# A helical minibinder against an HPt domain

Let's begin with the surface the binder covers. It is a patch of neighbouring helices, hydrophobic in the middle and polar or charged around the rim, on an HPt domain-containing protein from unclassified Candidatus Omnitrophota.

Here is the target: MLLKKEGPMSEEVIDVPEFLERVQDDKELLFELLDIFVGDYRGKRKSLGEAIKKNDYEEVRMIAHSLKGASGNVSAKALRQTFIKIEEMRKQNDYTGAEETLKTMDQRFEELLKRISVLKEELK

And here is the starting binder, 66 residues long: RTIEELKEFGEENNSFLRLSFKILNRISELKKEEAGEENKEIHEELDEMLIEEMEEVIDQYYKELQ

Structure prediction before any mutation:
Amino acid sequence: MLLKKEGPMSEEVIDVPEFLERVQDDKELLFELLDIFVGDYRGKRKSLGEAIKKNDYEEVRMIAHSLKGASGNVSAKALRQTFIKIEEMRKQNDYTGAEETLKTMDQRFEELLKRISVLKEELK
Amino acid sequence: RTIEELKEFGEENNSFLRLSFKILNRISELKKEEAGEENKEIHEELDEMLIEEMEEVIDQYYKELQ
Repeated sequence: MLLKKEGPMSEEVIDVPEFLERVQDDKELLFELLDIFVGDYRGKRKSLGEAIKKNDYEEVRMIAHSLKGASGNVSAKALRQTFIKIEEMRKQNDYTGAEETLKTMDQRFEELLKRISVLKEELK
Repeated sequence: RTIEELKEFGEENNSFLRLSFKILNRISELKKEEAGEENKEIHEELDEMLIEEMEEVIDQYYKELQ
């Protein structure tokens, strides 16, 4: 029986049950953490793009590792996959596709912003 | 290191450490509230646990970065 090949499974924009458990149902803390993450991401995303342009691969690794960890804390799983992909490029010493990954990253971040707005109404 | 020194270390623009420490601190605060103001020994134990947890998070983060 030939198994059907599926494309990559999309991760959730935010795994809300996981995040709520992590913050012990403290909705105020949940949104505080999201606000901090969003603000830090904007600066780090700019620095990441600059580091890639400069071939500063140590800085690329440090930024991607920090963002991977931070996105894990806020359960932003779809966006987190893009940081994992940047880390793997460093391990394989192969940055082919870095620009495409950054475009995906930007798309996942916009999805995150939309999800946060919806979530604020849902958890009101 | 003290809790305040560890918080400052996390604030050096490391999003993971900053977020992690806010979560750990909140959990510690909830446990202190449950224990009550009179239980100084429990509060001291909770502070020691928080410091240990924060240090472990830092150590693991940088170990994985290697």

Every structure here is computed, and every effect on binding is a model's judgement of the interface, not a measurement.

The binder's second helix lies across the target's Leu33, Ile36, Phe37 and Ala70, while its third helix meets the target around His65. Each design makes one swap in the running best binder.

## The hydrophobic centre and its polar border

We start with Ser15→Thr, on the second helix, where the serine touches the target's Asp40 and hydrogen-bonds to it. The design is predicted to bind better. Threonine keeps the bond and also reaches the target's Phe37 and Ala70, so its extra methyl group probably fills a little space. We carry Thr15 forward.

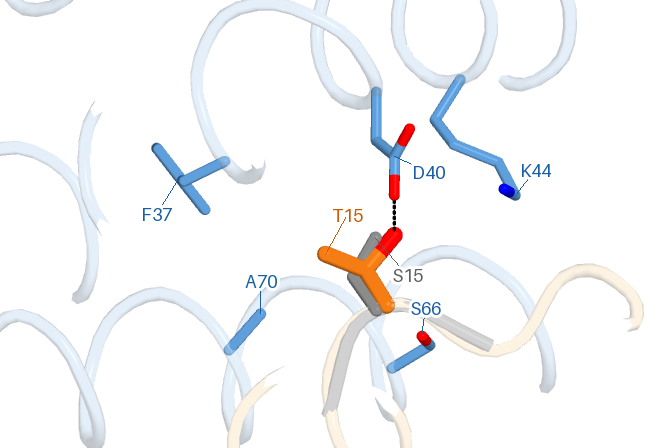
Ser15→Thr, with the old side chain gray, the new one orange, and target residues including Phe37, Asp40 and Ala70 blue. Dashes in these pictures mark polar contacts in a single prediction; some don't hold up in repeat predictions, and the text doesn't count them.

One turn along, Leu19→Phe replaces a leucine nestled among the target's Leu33, Ile36, Phe37, Ala70 and Asn73. Predicted binding is greatly reduced. The ring trades Ala70 for Val74, and the binder's Arg18 loses its salt bridge to the target's Asp40. The added bulk may disturb the surrounding fit.

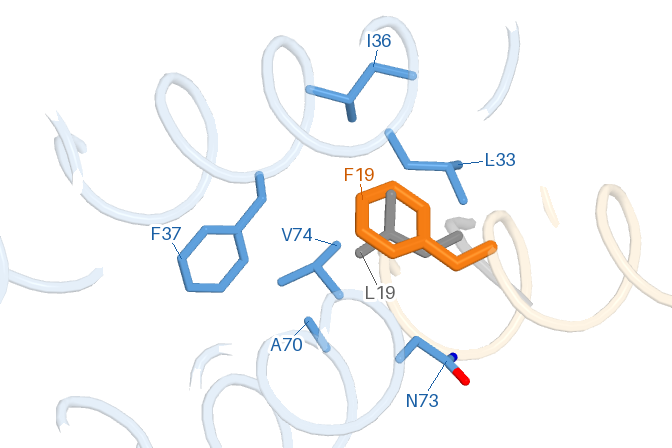
Leu19→Phe among the target's Leu33, Ile36, Phe37, Ala70 and Val74.

In the first helix, Asn13→Val changes a residue that only grazes the target's Lys44. Predicted binding is essentially unchanged, and Asn13 stays. Valine finds no steady partner, and a few contacts elsewhere lapse without evident cost.

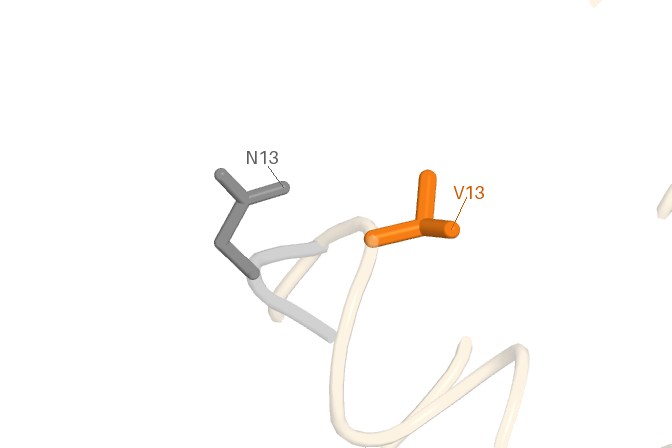
Asn13→Val, with the old binder laid onto the new pose.

Now take Thr15→Arg. The threonine sits against the target's Phe37 and Ala70 and hydrogen-bonds to Asp40. This design is predicted to bind far worse. Arginine rests on the target's Ile36 and Asp40 but makes neither a hydrogen bond nor a salt bridge. Opposite charges look attractive, yet this site seems to have room only for something small.

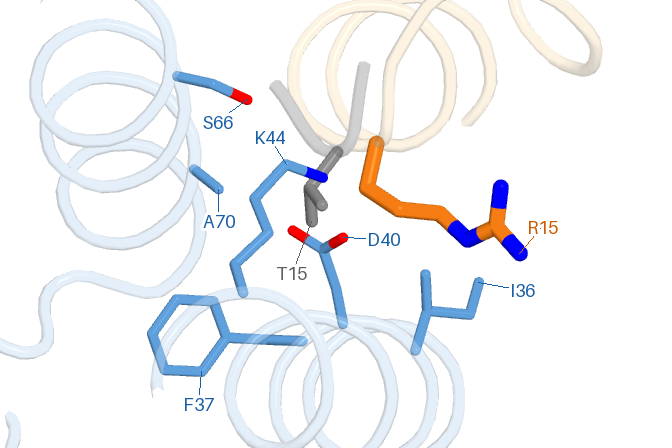
Thr15→Arg beside the target's Ile36, Phe37 and Asp40.

## The flanks at the target's Gln24 and His65

Further down the second helix, Ile27→Tyr alters a residue leaning on the target's Gln24. Predicted binding stays about the same, so Ile27 remains. Tyrosine touches the same glutamine, and its ring apparently adds nothing useful.

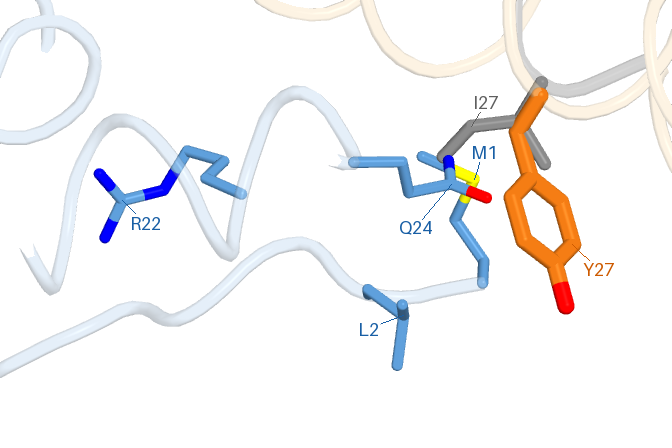
Ile27→Tyr near the target's Arg22 and Gln24.

On the third helix we have Tyr61→Thr. The tyrosine lies against the target's His65 and Ser66, with a backbone hydrogen bond to the first and a hydrogen bond to the backbone of the second. Predicted binding is sharply reduced. Threonine hardly reaches His65, and a new bond to that histidine from the binder's Glu64 does not compensate. The ring's reach and broad face are probably what is missing.

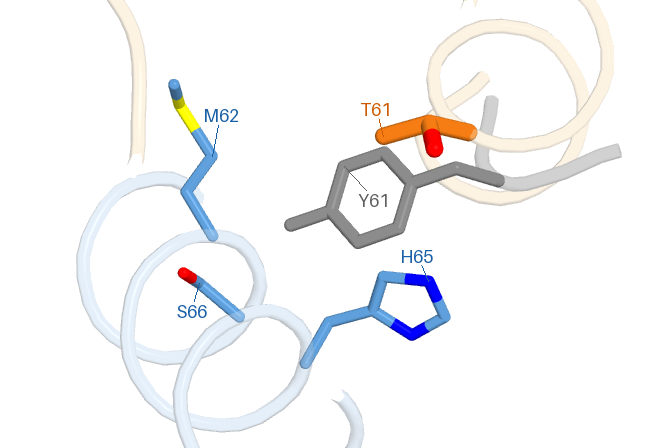
Tyr61→Thr opposite the target's Met62, His65 and Ser66.

Back on the second helix, Leu30→Val shortens a residue that just brushes the target's Gln24. Predicted binding improves, and Val30 joins the running best. Both the valine and the binder's Arg26 now rest against Gln24, and the binder's Lys22 settles against the target's Glu32. Some central contacts go, including the Arg18 salt bridge. Perhaps the shorter side chain lets this end of the helix sit closer.

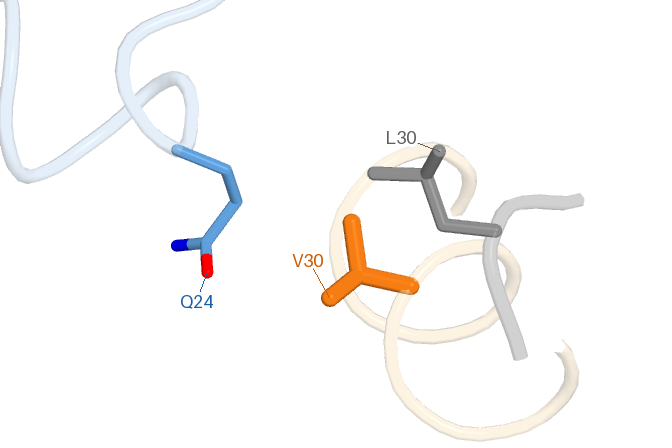
Leu30→Val next to the target's Gln24.

## In and around the central patch

With Ser20→Leu, we replace a second-helix serine that hydrogen-bonds to the target's Asn73. The result is predicted to bind much worse. Leucine scarcely meets Asn73, although some central contacts return. A likely reason is that a bulky hydrocarbon offers that amide no polar partner.

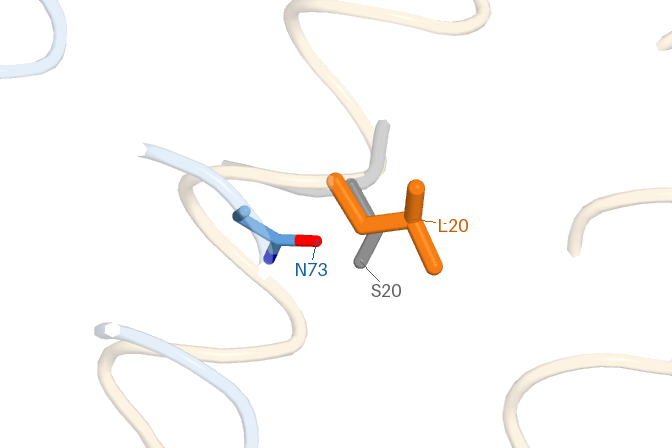
Ser20→Leu beside the target's Asn73.

Next door is Leu19→Ile, where the leucine currently touches the target's Leu33, Ile36, Ala70 and Asn73. Predicted binding holds level, and we keep leucine. Isoleucine exchanges Ala70 for the target's Phe37, which suggests that either aliphatic shape fits at this size.

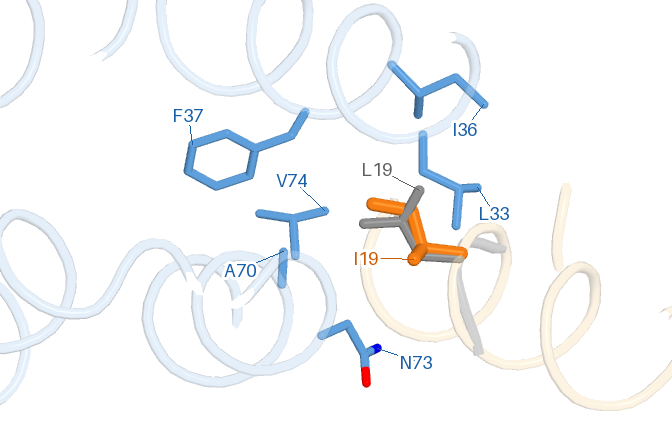
Leu19→Ile among the target's Leu33, Ile36, Phe37 and Ala70.

Arg18→Ser trims a second-helix side chain lying across the target's Ile36. There is no real change in predicted binding, so Arg18 stays. Serine makes no lasting contact. With its salt bridge already gone, the arginine seems to contribute little.

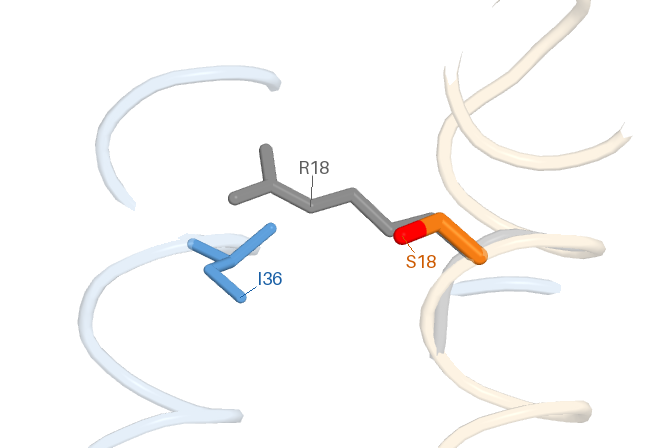
Arg18→Ser near the target's Ile36.

In the loop before the second helix, Asn14→Asp changes a residue now only in glancing contact with the target's Ser66. This design is predicted to bind better and becomes the running best. Aspartate hydrogen-bonds to Ser66, plausibly because a charged carboxylate is a stronger acceptor than an amide.

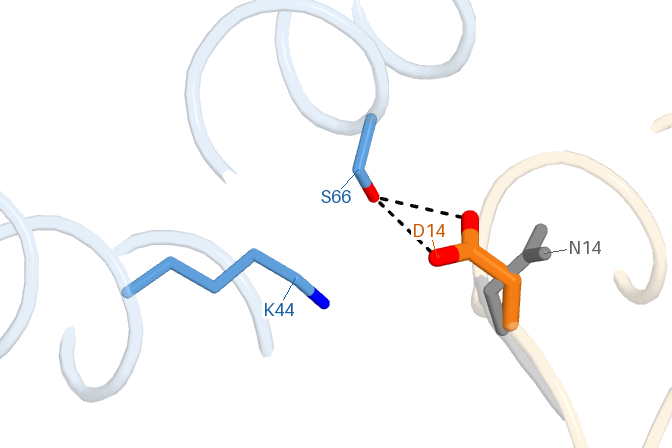
Asn14→Asp with the target's Lys44 and Ser66.

With Val30 and Asp14 in place, we come to Leu19→Phe on this newer background. The leucine still meets the target's Leu33, Ile36, Ala70 and Asn73. Predicted binding is reduced. The ring adds the target's Phe37 and Val74, but the binder's Phe16 and Lys22 lose some packing. So a residue can touch more while apparently crowding its neighbours away.

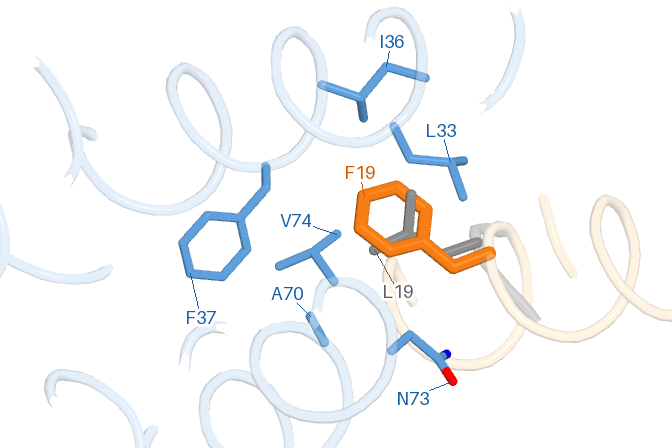
Leu19→Phe with the target's Leu33, Phe37, Ala70 and Val74.

## Along the rim

Ile27→Val takes a methyl group from the residue resting on the target's Gln24. Predicted binding is about the same, and isoleucine is retained. Valine keeps that contact, as tyrosine does, so size seems to matter little here.

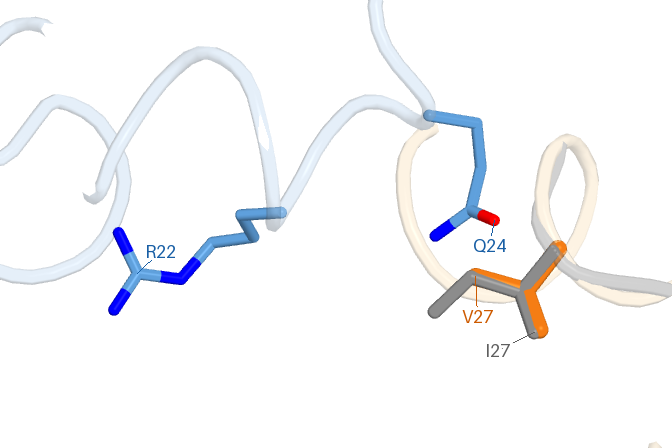
Ile27→Val near the target's Arg22 and Gln24.

Lys63→Glu reverses a charge on the third helix, where the lysine has no steady partner on the target. The swap leaves predicted binding much as it is, and is not kept. Glutamate has no partner either, which probably explains the indifference.

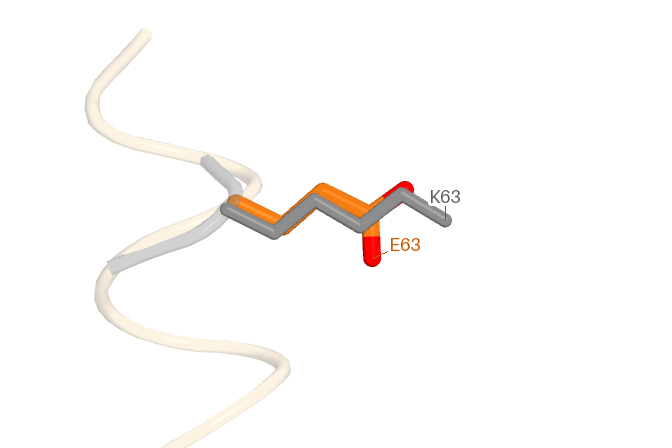
Lys63→Glu on the binder.

Now consider Ser20→His, at the serine hydrogen-bonded to the target's Asn73. Predicted binding is effectively unchanged, and serine stays. Histidine preserves the bond and also lies against Asn73. Set beside leucine, this suggests that polarity matters more than size.

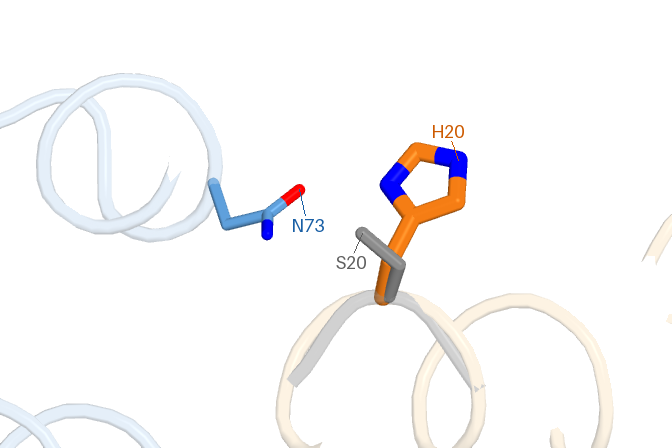
Ser20→His beside the target's Asn73.

At the binder's C-terminus, Gln66→Glu changes a residue that skims the target's Arg61. The design is predicted to bind about equally well, so Gln66 remains. Glutamate also only skims the arginine and forms no salt bridge, perhaps because the chain end is loosely held.

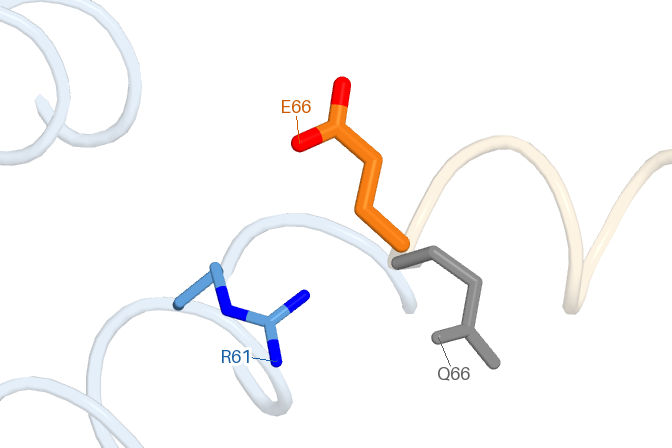
Gln66→Glu near the target's Arg61.

Phe16→Ala removes a second-helix ring. The phenylalanine touches the target's Gly69, Ala70 and Asn73, with a backbone hydrogen bond to Asn73. Predicted binding is roughly unchanged, and Phe16 stays. Alanine keeps Gly69, Ala70 and the backbone bond, so close approach may count for more than the ring. The binder's Ser20 also loses its bond to Asn73, a caution that this bond alone may not explain the Ser20→Leu result.

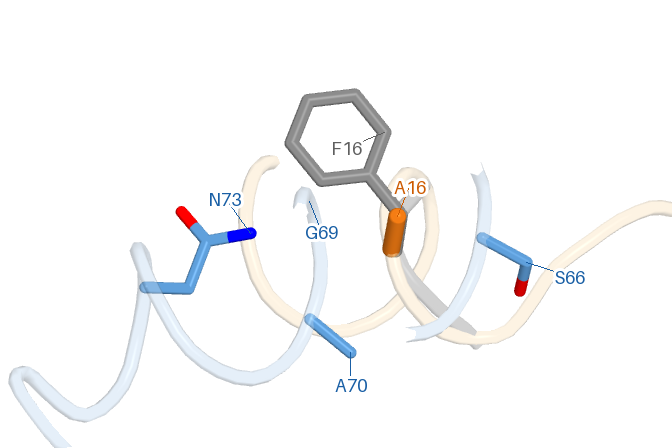
Phe16→Ala against the target's Gly69, Ala70 and Asn73.

## The interface as a whole

The best design overall combines Ser15→Thr, Leu30→Val and Asn14→Asp, and is predicted to bind far better than the start, with a confidently modelled interface.

Its sequence is: RTIEELKEFGEENDTFLRLSFKILNRISEVKKEEAGEENKEIHEELDEMLIEEMEEVIDQYYKELQ

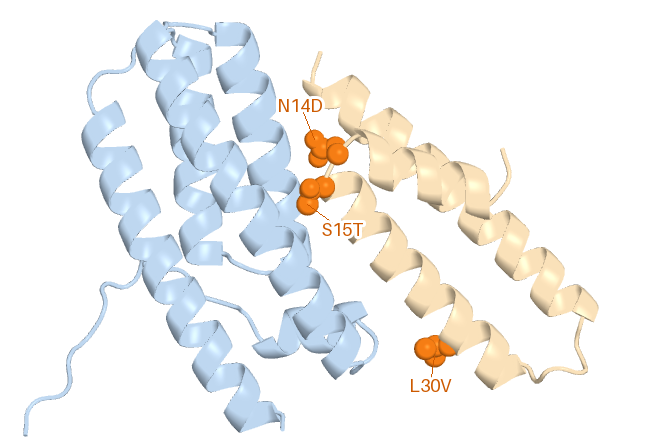
The final complex, with the target pale blue, the binder pale orange, and the side chains that differ from the start as orange spheres.

So what does this target want? At the centre, the predictions favor leucine or isoleucine at binder position 19, and a small threonine at 15 to bond with the target's Asp40. Around them, they favor aspartate at 14 facing the target's Ser66, and a polar serine or histidine at 20 facing its Asn73. On the flanks, they favor tyrosine at 61 against the target's His65 and Ser66, and a compact valine at 30 against its Gln24.

Binder positions 13, 16, 18, 27, 63 and 66 tolerate the swaps tried. The binder's Lys22 and Arg26 form salt bridges with the target's Glu32 and Asp26, and binder residues Ile23 and Leu65 add packing, but no swap tests their importance. The things to avoid, by these predictions, are phenylalanine at 19, a long arginine at 15, a greasy leucine at 20, and a short threonine in place of the ring at 61.